# Fitting a nanobody to the strands of RhsD

A surface built largely from β-strands poses a problem of fit: a binder must cover exposed hydrophobic side chains while accommodating the polar and charged groups between them. Here that surface belongs to the RhsD element protein of Enterobacteriaceae, and the binder is a nanobody. All structures and binding effects are computed rather than measured, and may be mistaken.

Target: MKTRYEYNAAGDLTAVITPDGNRSETQYDAWGKAVSTTQGGLTRSMEYDAAGRVISLTNENGSHSDFSYDALDRLVQQGGFDGRTQRYHYDLTGKTHAE

Starting nanobody: QVQLVESGGGSVQAGGSLRLSCAASGTTSIIKIMGWFRQAPGKEREGVAALDTLFGETYYADSVKGRFTVSLDNAKNTVYLQMNSLKPEDTALYYCAANRRWWPVTLLPDLYDYWGQGTQVTVSA

Numbering is sequential along each chain, with no antibody scheme. Each trial edits the incumbent, the best nanobody so far, and edits carry forward only if they improve on it.

## CDR1 and CDR3

Problem: How does S29R stack up against the incumbent on predicted binding?

Solution: Roughly level. In CDR1, S29 rests against target Y69 and hydrogen-bonds to the backbone of target D73. Arginine instead forms a salt bridge with D73, while some CDR2 and CDR3 contacts disappear. The charge pair may merely repay those losses.

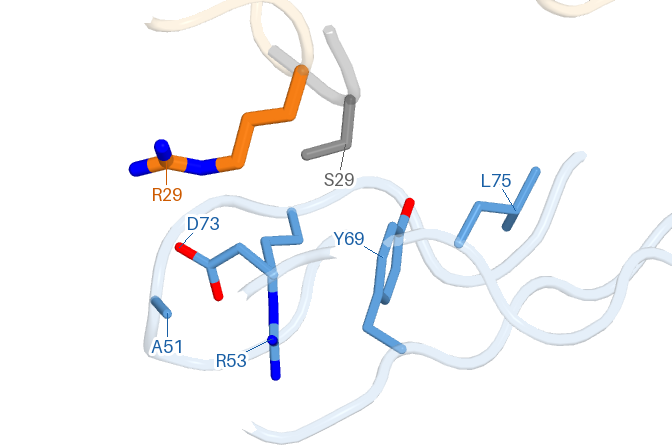
S29R near target Y69 and D73, with the old side chain gray, the new one orange and target residues blue. Each close-up shows one of several predicted models, with close polar atoms joined by dashes; the description keeps to bonds found in a majority of the models.

Problem: Should we expect P104I/L111F to leave binding intact, or change it?

Solution: Expect a change for the worse. In CDR3, isoleucine keeps proline's contact with target V16 and adds L13. Phenylalanine meets target Y5 and L13, where leucine only grazed L13. Binder W103 gains target A34, but binder T106 loses its hydrogen bond to Y5. Losing proline's rigidity might outweigh the added packing, though neither edit is tested alone.

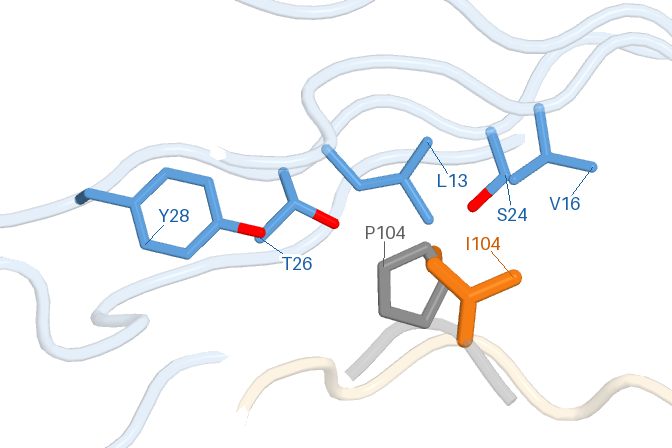
P104I near target L13, V16 and T26.

## CDR2 and CDR3 against the strands

Problem: Is predicted binding gained or reduced with F55L/R101H?

Solution: Reduced. In CDR2, F55 nestles among target R44, M46, L57 and F81, while R101 in CDR3 has no consistent partner. The variant cannot be placed reliably, so its contacts are unknown, and either edit could be responsible.

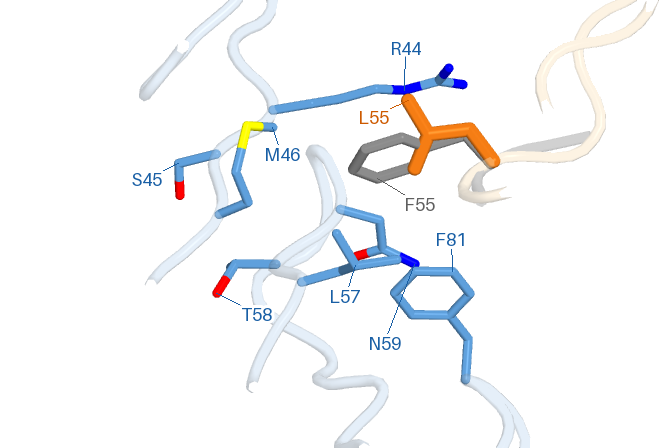
F55L, overlaid on the earlier design's pose, among target R44, M46, L57 and F81.

Problem: Does F55L alone leave modelled binding better or worse?

Solution: Worse. Again no dependable binding geometry emerges, so the loss does not require R101H. Leucine remains hydrophobic, which suggests that this patch needs the breadth of an aromatic ring.

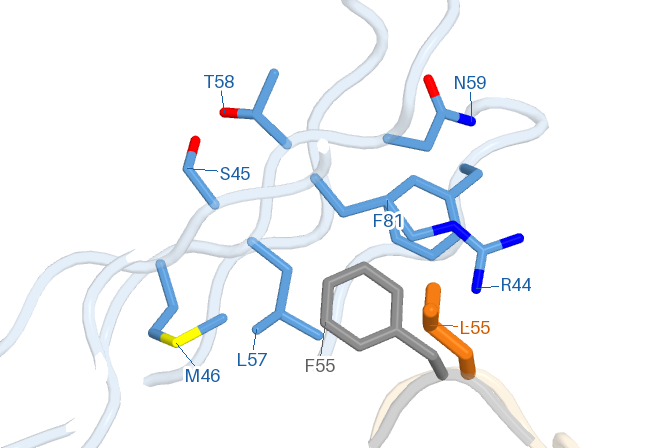
F55L alone, overlaid on the earlier design's pose, near target R44, M46, L57 and F81.

Problem: Does L107W leave predicted binding unchanged?

Solution: Yes, essentially. L107 in CDR3 makes no lasting contact, and even tryptophan only brushes target Y5, while binder T106 loses its hydrogen bond. The extra bulk seems to find little to cover.

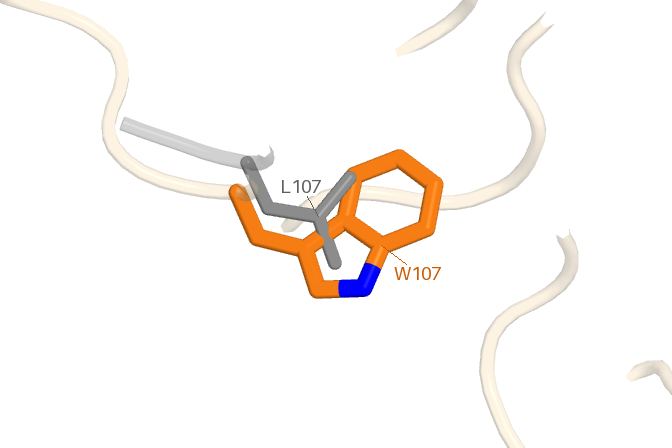
L107W, with no target residue close enough to draw.

Problem: Would F55Q/L108Y count as affinity-maturing?

Solution: No, it sharply erodes predicted affinity. The edits replace both the F55 ring and the CDR3 leucine lying against target Y5, and the variant's placement is uncertain. Polar glutamine plausibly suits the ring's largely hydrophobic site poorly, but L108Y may share the blame.

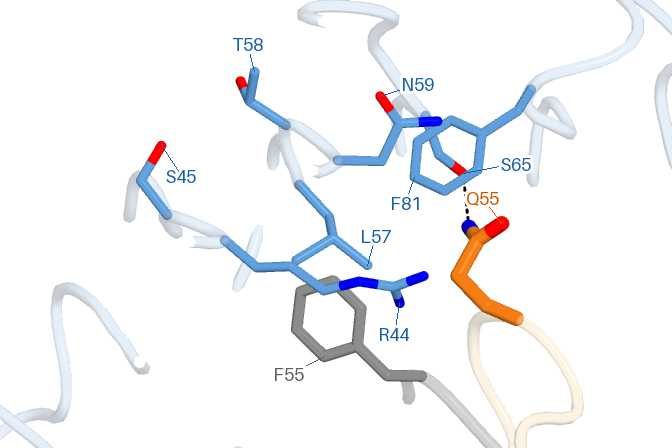
F55Q near target R44, L57 and F81.

Problem: How does L54N/L108K compare with the incumbent on computed binding?

Solution: About level. In CDR2, L54 touches target L57 and F67, whereas asparagine keeps only L57. Lysine preserves the CDR3 contact with target Y5, probably through its hydrocarbon stem, and binder F55 adds target N59. In this combination, both leucines are replaceable.

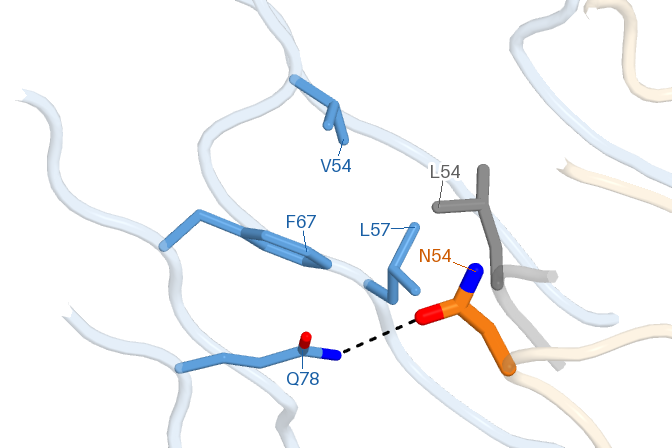
L54N near target V54, L57 and F67.

Problem: Should we expect F55Y to preserve binding or alter it?

Solution: Preserve it, by prediction. Tyrosine keeps target R44, L57 and F81, trades M46 for N59, and hydrogen-bonds to the target backbone at S45 and T58. Binder P104 loses target V16, and binder T106 loses its hydrogen bond. Tyrosine's tolerance where leucine falls short supports a need for the ring, although its new bonds bring no net gain.

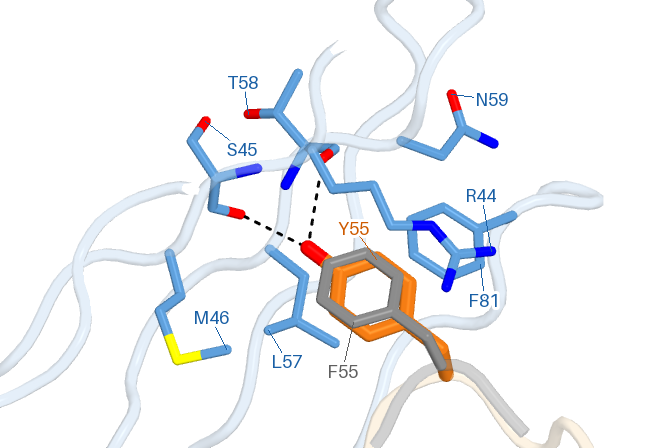
F55Y among target R44, S45, L57, T58 and F81.

Problem: Is modelled binding gained or reduced with L108T?

Solution: Neither appreciably. Threonine still lies against target Y5 and adds a hydrogen bond to it, but its CDR3 neighbour T106 loses its own. One bond apparently substitutes for the other.

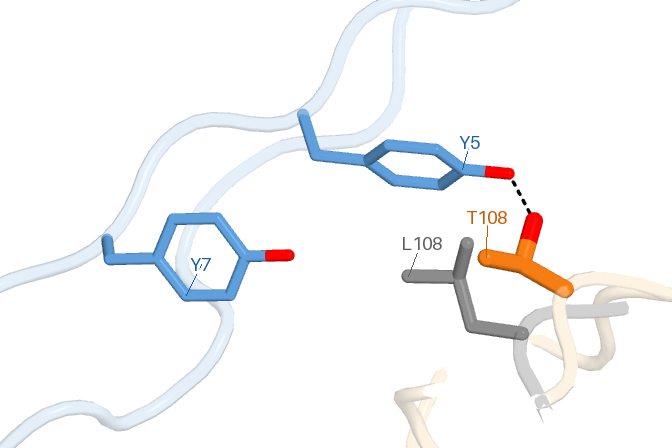
L108T beside target Y5 and Y7.

Problem: Is the nanobody predicted to bind better or worse with T106I?

Solution: Neither; binding looks about equal. This CDR3 position exchanges its hydrogen bond to target Y5 for nonpolar contact with Y5 and V16. Either chemistry seems to serve.

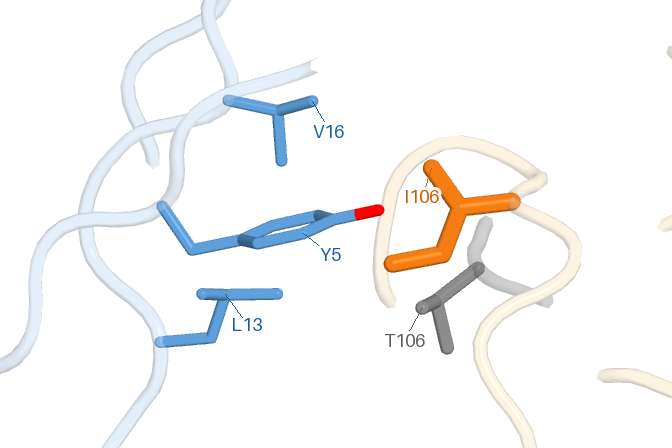
T106I near target Y5, L13 and V16.

Problem: Does L54I leave binding unchanged?

Solution: No, predicted binding goes down. Leucine's fit against target L57 and F67 gives way to an uncertain placement. Since asparagine is tolerated here alongside L108K, shape may matter more than hydrophobicity: isoleucine branches next to the backbone, whereas leucine and asparagine branch one carbon farther out.

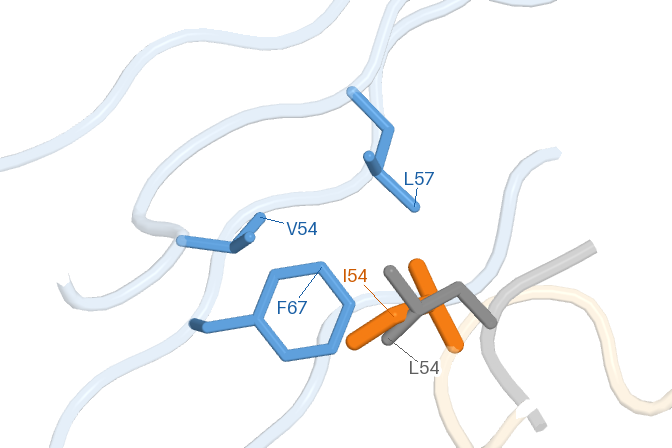
L54I near target V54, L57 and F67.

## Around target T18 and L13

Problem: Would V105H be considered affinity-maturing?

Solution: No, computed affinity stays about flat. V105 in CDR3 has no regular partner, while histidine reaches target V16, T18 and S24, hydrogen-bonding to S24. Binder S29, P104 and T106 each lose a contact, which may cancel the benefit.

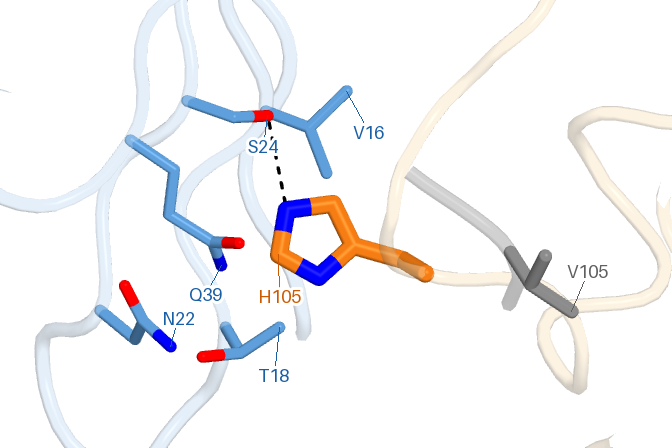
V105H near target V16, T18 and S24, with the old binder overlaid on the new pose.

Problem: Where does Y59S stand against the incumbent on predicted binding?

Solution: Roughly level. The CDR2 tyrosine leans on target T18, and the much shorter serine holds no contact. That packing appears dispensable.

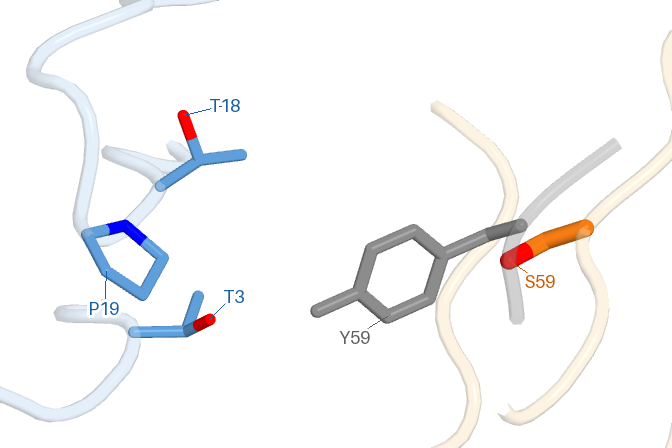
Y59S near target T3, T18 and P19.

Problem: Should we expect L111I to leave binding intact, or change it?

Solution: Expect it to stay intact. CDR3 gives up a faint touch on target L13 and the hydrogen bond from binder T106, suggesting that neither is essential. The starting design remains the incumbent.

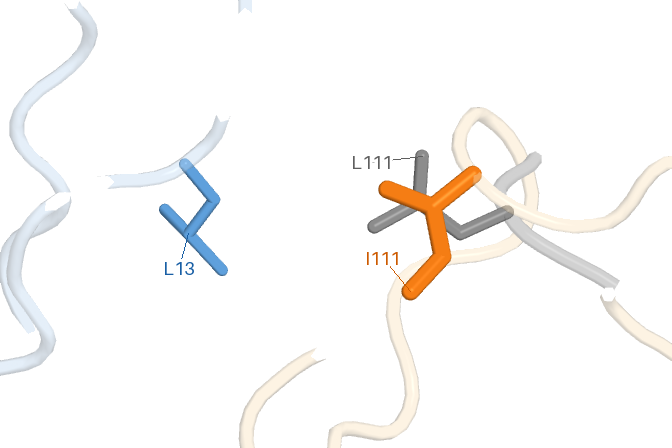
L111I near target L13.

## Returning to CDR1 and CDR3

Problem: Is predicted binding gained or reduced with I30V/W103F?

Solution: Gained, and both edits enter the new incumbent. In CDR1, valine drops isoleucine's marginal contact with target D73. In CDR3, tryptophan only skims target L13 and Y28, whereas phenylalanine settles against L13. The smaller ring may fit better, but neither edit can be credited separately.

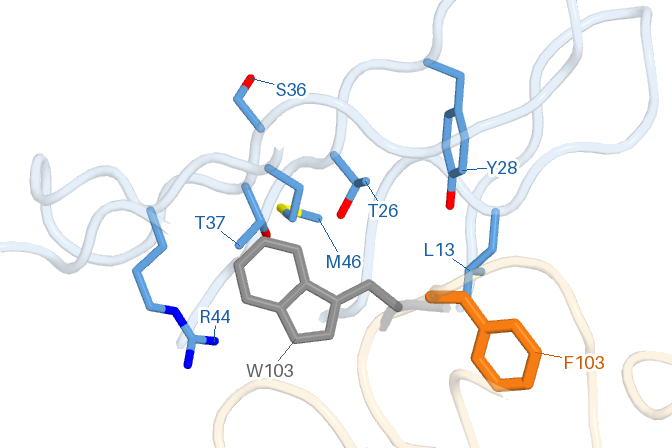
W103F near target L13, T26 and Y28.

Problem: Does adding S29D leave modelled binding better or worse?

Solution: Better, and the edit is kept. In the incumbent, S29 touches target Y69 and hydrogen-bonds to target D73. Aspartate only grazes D73, which carries the same charge. These contacts do not explain the gain.

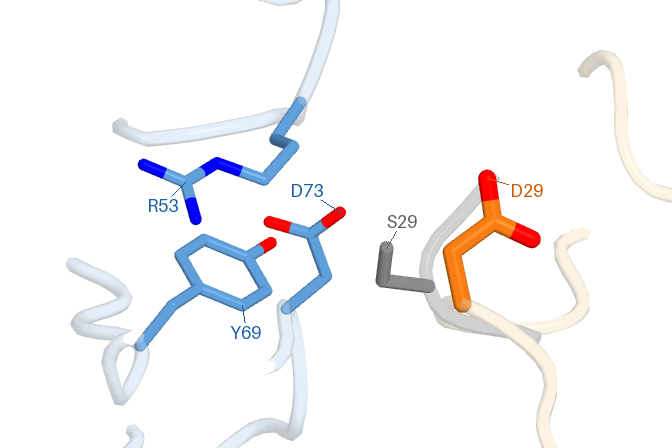
S29D near target R53, Y69 and D73.

## The whole interface

The best design is S29D/I30V/W103F. It is predicted to bind far better than the start, with moderate confidence in its modelled interface.

Final nanobody: QVQLVESGGGSVQAGGSLRLSCAASGTTDVIKIMGWFRQAPGKEREGVAALDTLFGETYYADSVKGRFTVSLDNAKNTVYLQMNSLKPEDTALYYCAANRRWFPVTLLPDLYDYWGQGTQVTVSA

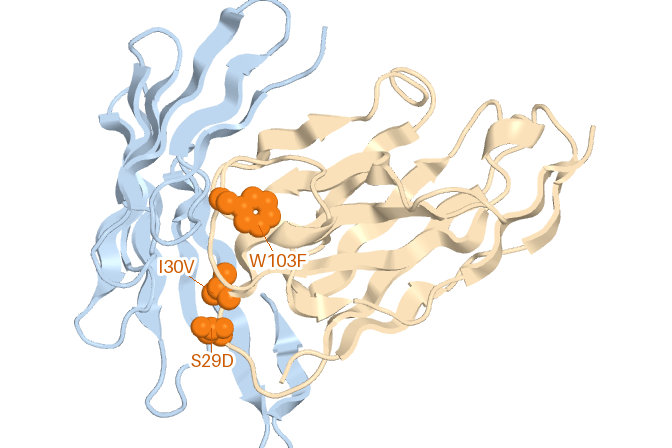
The final complex, with the target pale blue, the binder pale orange and the S29D/I30V/W103F side chains as orange spheres.

In this model, CDR2 places F55 among target R44, M46, L57 and F81, L54 against target L57, and E57 in a salt bridge with target R44. CDR3 sets W102 on target A34, T37 and M46, P104 on target L13, V16 and T26, and T106 and L108 on target Y5. Binder R101 now forms a salt bridge with target D12 and a hydrogen bond to the backbone of target G32, while binder K32 meets target V54. Binder K32, E57 and W102 are never edited, so their requirements remain untested.

The predictions favor a binder with an aromatic ring at 55, leucine or possibly asparagine at 54, and aspartate at 29 on top of valine at 30 and phenylalanine at 103. They accept polar or nonpolar side chains at 106 and 108, and show little preference among those tried at 59, 105 and 107. They argue against removing the ring at 55, branching next to the backbone at 54, and combining P104I with L111F.